# Editing a minibinder against a bacterial DUF3630 family protein

The target is a bacterial DUF3630 family protein.

Target sequence: MSGLKNILFSDKPGKPLEVDICAVPGWDGFDKLIQFLKNEYSVEIINCIDGPDARRWTLKAEGQEFELRHEDPYGNSLVAPTSASESIVRKIALDLEKRLAHLR

Starting binder: MIRDKKTVTLEFDVKLGRADVDIFNMNTGAELTSKGVSLKRILDFFRRIGLDSVAQKVKDAFDEARAKGEEYGYLQVEYIEDFNV

Computed backbone of the complex, before any changes:
Amino acid sequence: MSGLKNILFSDKPGKPLEVDICAVPGWDGFDKLIQFLKNEYSVEIINCIDGPDARRWTLKAEGQEFELRHEDPYGNSLVAPTSASESIVRKIALDLEKRLAHLR
Amino acid sequence: MIRDKKTVTLEFDVKLGRADVDIFNMNTGAELTSKGVSLKRILDFFRRIGLDSVAQKVKDAFDEARAKGEEYGYLQVEYIEDFNV
């Protein structure tokens, strides 16, 4: 599927919500997303771990934990590990979609 | 600034020039595993995060195993990683 979408939702029954941030790829893009989350959502960083082909940071905002992930070759994504975290992840994803549309 | 102590454990295949990489965050208990990662990518990773000494230890361990004619190698290194967030 050749899409020009900035954000891609993967909302499958029985699986954690995952939102691919397609327009902000790469290792350095992950850092920019972290800075955005700190600035706009005052996230608390619960865990951060980087490896040679992946990054997985656990963040907390509005009382809910969620993840920012980087995986080669797929890029950067937001993941809601529980149903309680889905609303903050959706809120952030829609906010990013709006902001990224303005950068075109 | 976040400053965490981590261990990297490599189990490498000398002939293939690849390793299984386990990174463990000693401060938080988080763990990340990567399978079959090329030596070049492992070295690039540690150099990119400013840990050239760790990269050199990885390279030395691989070169030593290769010089000895070993099929497999192993390395575990502790390091400090700073995150500017």

All structures and outcomes here are computer predictions, not laboratory measurements.

## F83Y

Is F83Y an upgrade?

Result: Yes, a predicted upgrade, and it is carried forward. On the binder's fourth strand, F83 lies against target C48, D50 and W57. Tyrosine keeps C48 and W57 but leaves D50. Its hydroxyl may suit a site beside an acid, though no new hydrogen bond appears.

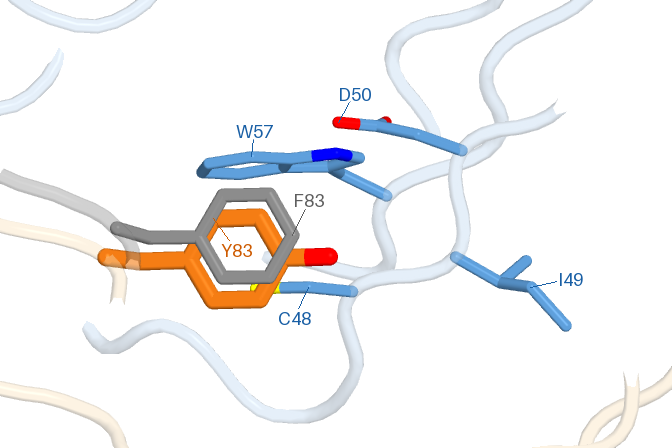
F83Y near target C48, D50 and W57, with the old side chain gray, the new one orange and target residues blue. In every panel, a dashed line is a polar contact in that particular model; some don't hold up in repeat predictions, and the text doesn't count them.

## V37T and R41S

How is binding affected by V37T and R41S?

Result: It isn't, really, in the prediction, so neither is kept. Threonine takes over valine's contact with target P52. Serine, in the binder's first helix, gives up a salt bridge to target D72, and binder S34 loses its hydrogen bond to target D53. Both links appear dispensable here.

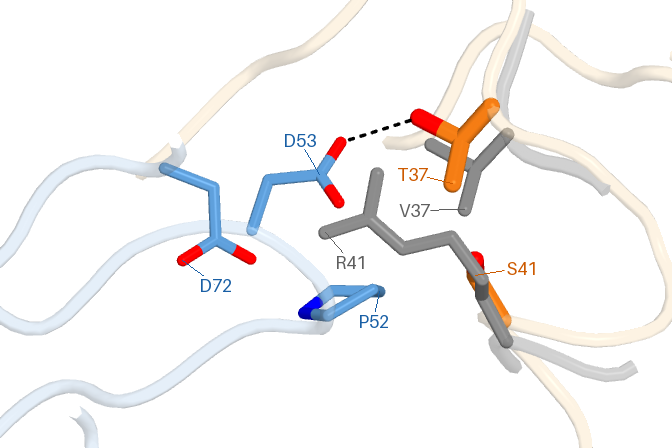
V37T and R41S near target P52, D53 and D72.

## S34F and V85Y

Are S34F and V85Y likely to make the binder stickier?

Result: No, predicted binding is about unchanged, and both are set aside. Phenylalanine trades a hydrogen bond to target D53 for contact with G51, P52 and A54. Tyrosine, at the binder's tail, covers more of the target helix at I34 and K38 but loses a backbone hydrogen bond to K38. Gains and losses may cancel.

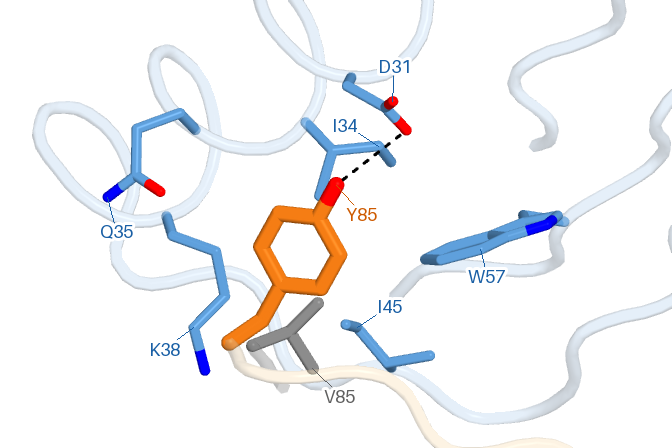
V85Y near target I34, K38, I45 and W57.

## F45W and D52S

Do F45W and D52S improve binding, or are they a liability?

Result: Neither; the pair is predicted to be neutral and is dropped. In the binder's first helix, tryptophan meets target W27, D50, G51 and P52 as phenylalanine does, adding a hydrogen bond to the G51 backbone without evident benefit. Binder position 52 makes no lasting contact.

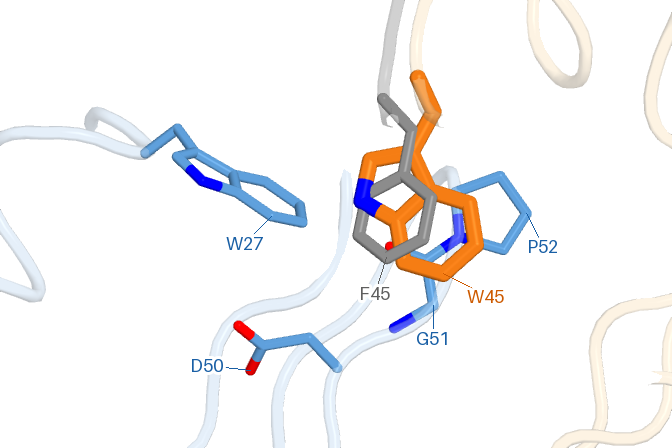
F45W near target W27, D50, G51 and P52.

## D4G and L32E

Verdict on D4G and L32E?

Result: Detrimental in the prediction, so both are discarded. On the binder's third strand, L32 rests on target I49, D50 and A54. Glutamate keeps only I49 and forms a salt bridge with target R56, perhaps poor compensation for the lost nonpolar cover. Glycine removes a faint contact with target C48 and could also loosen the first strand.

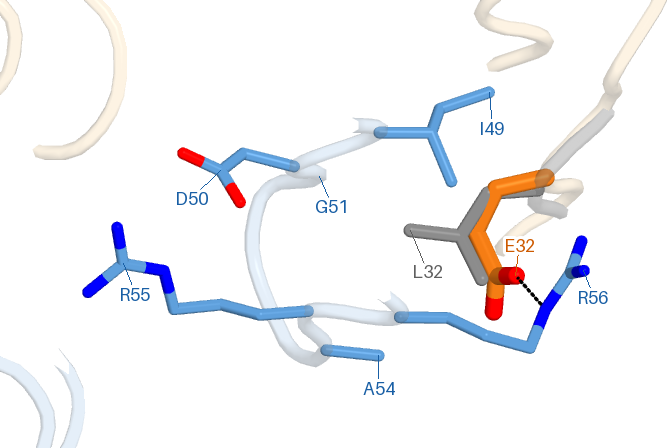
L32E near target I49, D50, A54 and R56.

## V8A and F24M

Are V8A and F24M an upgrade?

Result: Yes, a predicted upgrade, and both join the best design so far. Binder position 8 has no stable target contact, and 24 only grazes target I49 before and after. Elsewhere, binder N25 gains a hydrogen bond to target N47 and binder S34 reaches target P52, while binder A30 leaves target I49. The effect may be indirect.

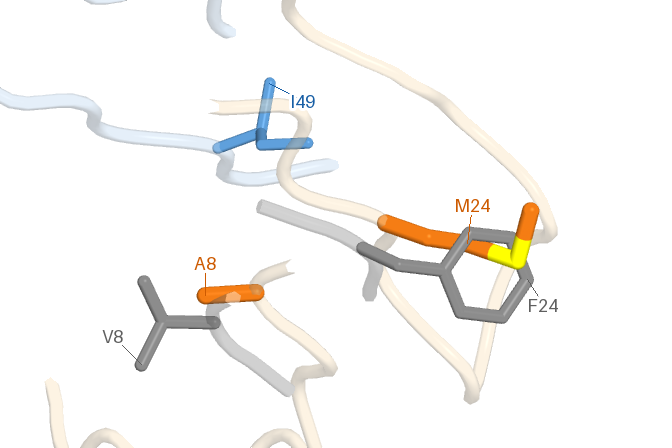
F24M and V8A, with target I49.

## Y79R and E81H

How is binding affected by Y79R and E81H?

Result: Very negatively, as modelled, and neither stays. Histidine removes a like-charge clash with target D50 but makes no lasting contact, and position 79 makes none either way. Binder K6 and N25 both lose hydrogen bonds to the target's C48 backbone, suggesting that these fourth-strand edits disturb how the binder sits.

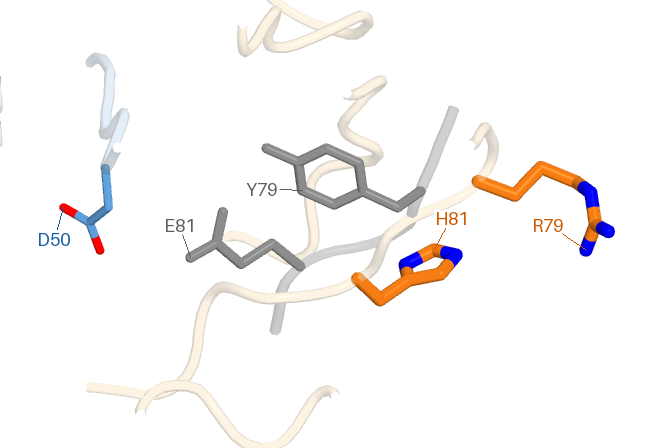
E81H and Y79R, with target D50.

## N25V and V85E

Are N25V and V85E likely to make the binder stickier?

Result: No, it is predicted to be less sticky, and both are dropped. Valine touches target I49 but cannot replace asparagine's hydrogen bonds to target N47 and the C48 backbone. Glutamate forms a salt bridge with target K38 while abandoning I45 and W57. Either trade could account for the decline.

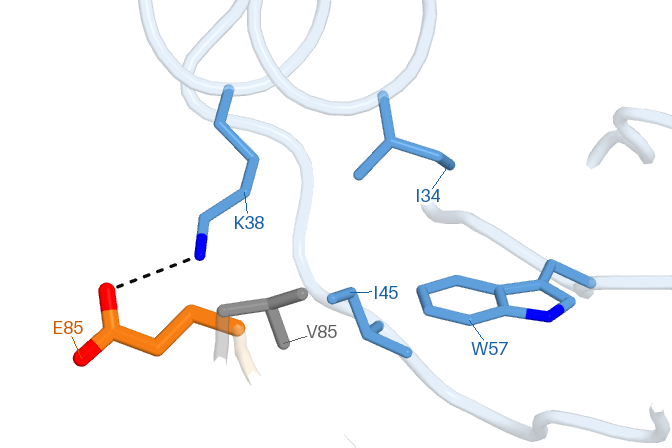
V85E near target I34, K38, I45 and W57.

## D82E

Does D82E improve binding, or is it a liability?

Result: Neither; it is computed to be neutral and is not kept. The edit preserves the charge at a fourth-strand position where neither side chain engages the target.

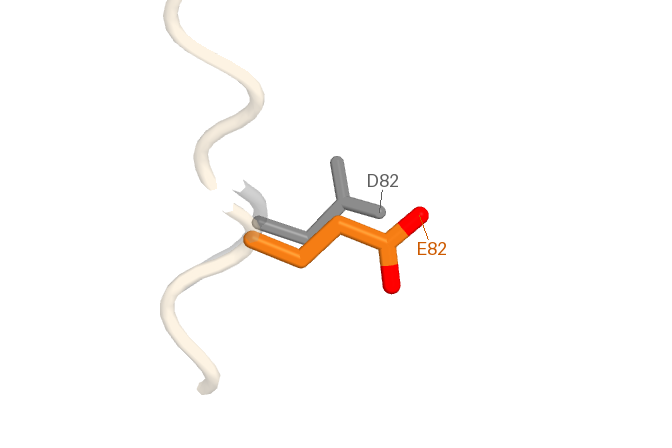
D82E, with no target residue close enough to draw.

## S53D

Verdict on S53D?

Result: Neutral in the prediction, so serine stays. This position in the binder's second helix has no sustained target contact, which probably explains why the added charge matters little.

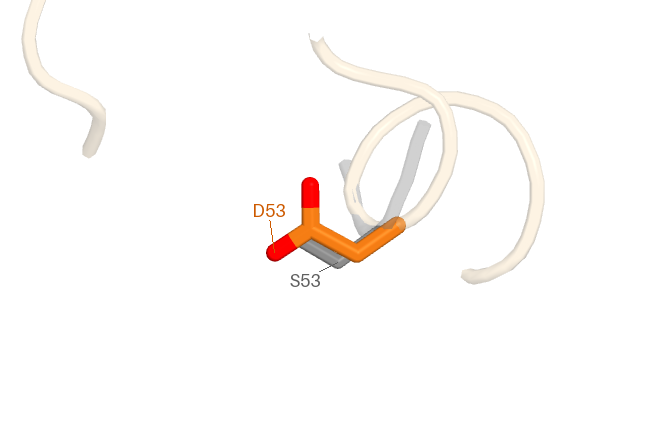
S53D, with no target residue nearby.

## I23F and R41K

Are I23F and R41K an upgrade?

Result: No, a predicted downgrade, and both are left behind. Lysine preserves the salt bridge to target D72. On the binder's second strand, phenylalanine extends beyond target I49 to G51 and P52, while binder V21 loses P52. The ring may crowd its neighbor.

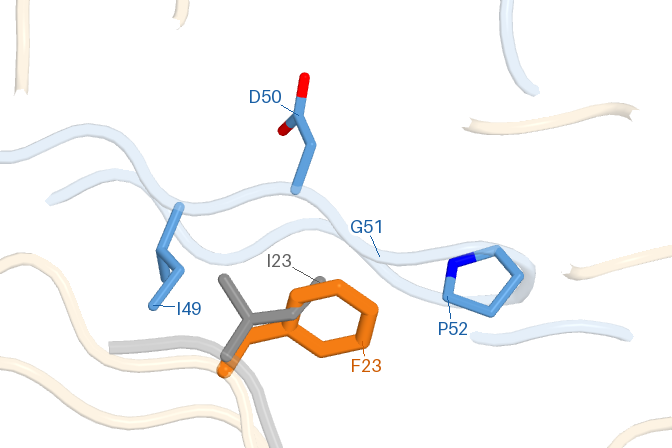
I23F near target I49, G51 and P52.

## T28A and Y83W

How is binding affected by T28A and Y83W?

Result: Negatively, in the prediction, so neither is adopted. Alanine, in a binder loop, still touches target N47 but cannot hydrogen-bond to it. Tryptophan adds target D50 to the contacts with C48 and W57, while binder N25 loses its bond to the C48 backbone. Lost polar contacts may outweigh the larger ring.

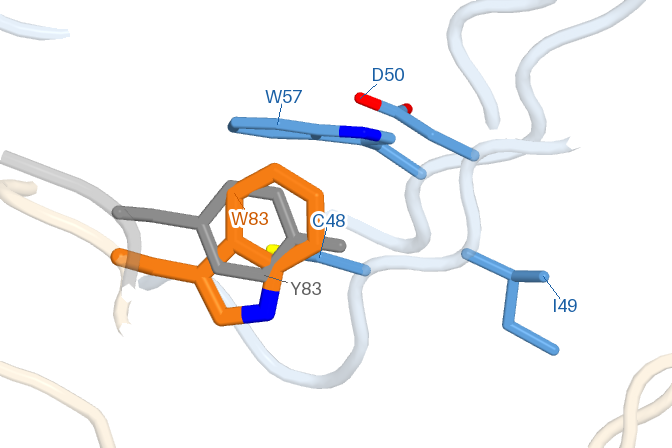
Y83W near target C48, D50 and W57.

## L32H and V37W

Are L32H and V37W likely to make the binder stickier?

Result: No, the modelled binder is less sticky, and both are discarded. It also docks differently. Histidine leaves target I49, D50 and A54 for W27 and a hydrogen bond to D72, while tryptophan moves from target P52 to P73. The original arrangement may not accommodate this polar and bulky pair.

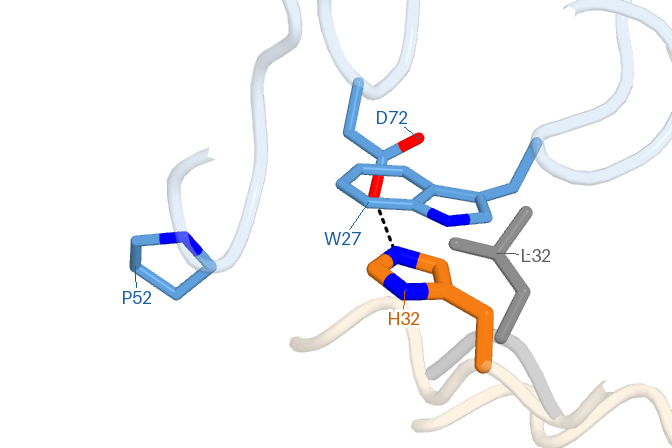
L32H near target W27, P52 and D72, with the old binder laid onto the new pose.

## N25F and S34P

Do N25F and S34P improve binding, or are they a liability?

Result: They are a large predicted liability and are dropped. No reliable docking emerges, so new contacts cannot be read. Phenylalanine cannot make asparagine's hydrogen bonds to target N47 and C48. Proline removes the hydroxyl near target D53 and may distort the binder's third strand.

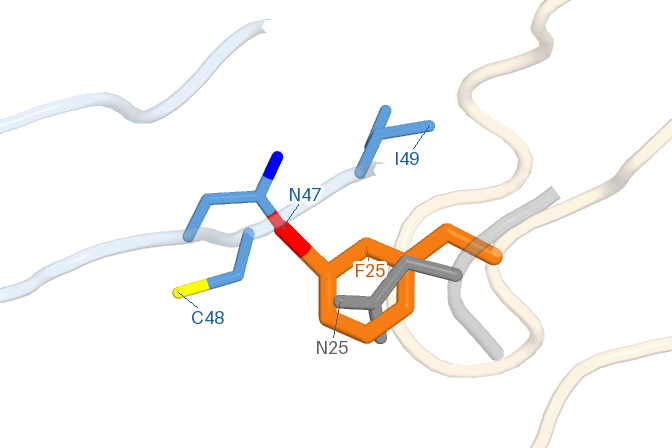
N25F near target N47, C48 and I49.

## E81Q and Y83H

Verdict on E81Q and Y83H?

Result: Beneficial in the prediction, and both enter the best design so far. Glutamine replaces a negative charge beside target D50 with a hydrogen bond to it, while histidine keeps tyrosine's contacts with target C48 and W57. Turning repulsion into attraction is a plausible cause, though neither edit is tested alone.

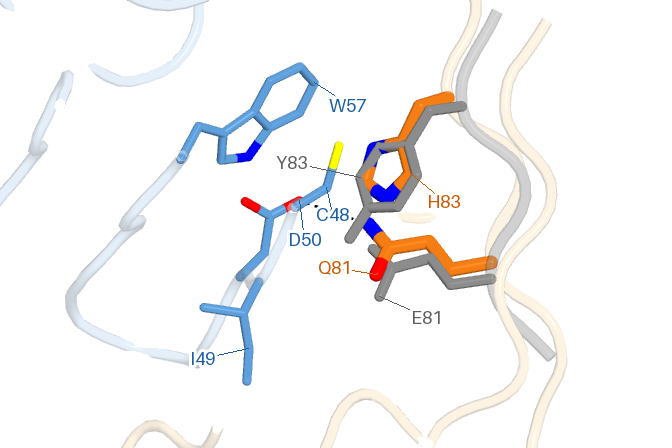
Y83H and E81Q near target C48, D50 and W57.

## I23N and R41L

Are I23N and R41L an upgrade?

Result: No, a steep predicted downgrade, and neither is kept. The binder's placement becomes uncertain. Asparagine removes a hydrophobic partner for target I49, and leucine cannot form the salt bridge to target D72. The variant with R41S tolerates losing that bridge, so suspicion leans toward I23N.

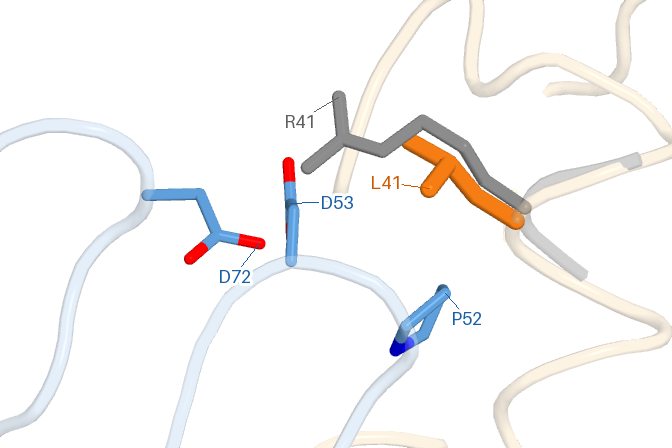
R41L near target P52, D53 and D72, with the variant laid onto the earlier pose.

## I23A and S34H

How is binding affected by I23A and S34H?

Result: Very negatively, as computed, so both are dropped. Alanine still touches target I49, but with a much smaller side chain. Histidine loses the hydrogen bond to target D53 and lies against G51, P52 and A54. Phenylalanine makes those same contacts in a neutral variant, hinting that I23A is the costlier edit.

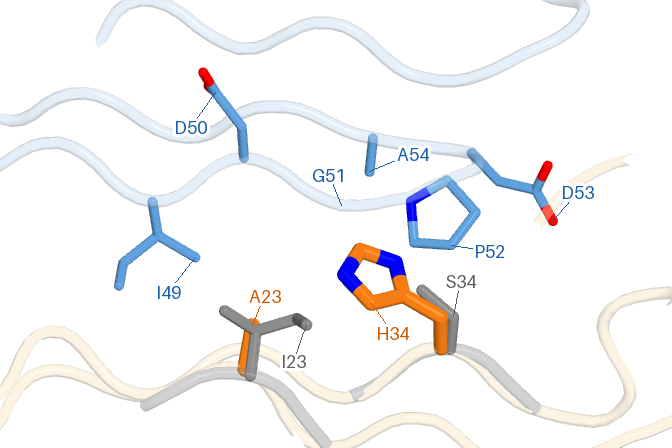
S34H and I23A near target I49, G51, P52, D53 and A54.

## K6W and H83I

Are K6W and H83I likely to make the binder stickier?

Result: No, it is predicted to be far less sticky, and neither stays. On the first strand, tryptophan swaps lysine's hydrogen bond to the target's C48 backbone for contact with I49. Isoleucine loses target W57. Binder N25 and I2 also let go of C48, suggesting a wider loosening along that target strand.

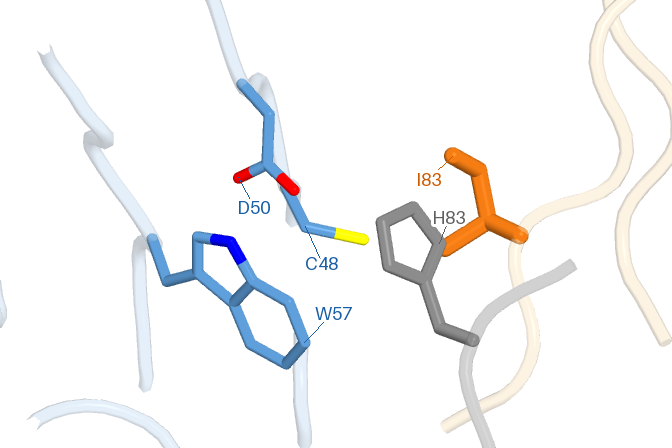
H83I near target C48, D50 and W57.

## What this target wants from a binder

The best design overall carries V8A, F24M, E81Q and F83H relative to the start. Its predicted binding is far better, and its interface is modelled with confidence.

Final binder: MIRDKKTATLEFDVKLGRADVDIMNMNTGAELTSKGVSLKRILDFFRRIGLDSVAQKVKDAFDEARAKGEEYGYLQVEYIQDHNV

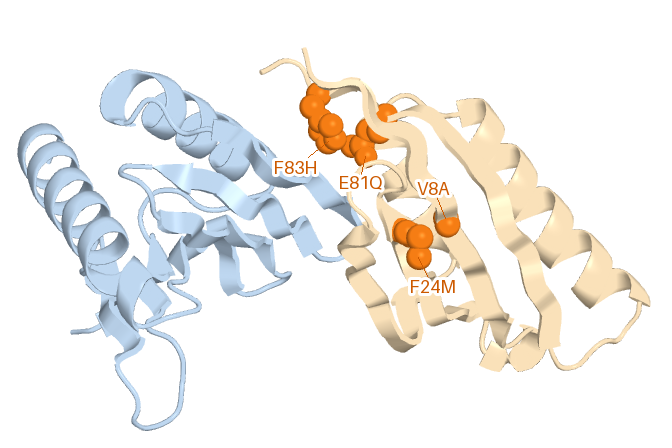
The final complex, with the target pale blue, the binder pale orange and changed side chains as orange spheres.

The predictions favor a binder that grips the target from I45 through the P52 loop. Binder K6 and N25 hydrogen-bond to the target's C48 backbone, and binder T28 to target N47. Medium-sized aliphatic side chains at binder 23 and 32 cover target I49, while V21, V37 and an aromatic residue at 45 surround target P52. Target W57 is best met by a modest ring, such as histidine or tyrosine, at binder 83 and a nonpolar residue at 85. Beside target D50, a neutral hydrogen-bonding glutamine at binder 81 looks preferable to an acid.

The predictions argue against losing the C48 backbone bonds, changing the size or polarity of binder I23, or exchanging nonpolar contacts for salt bridges. Most of these lessons come from paired edits, so each position's share remains an inference.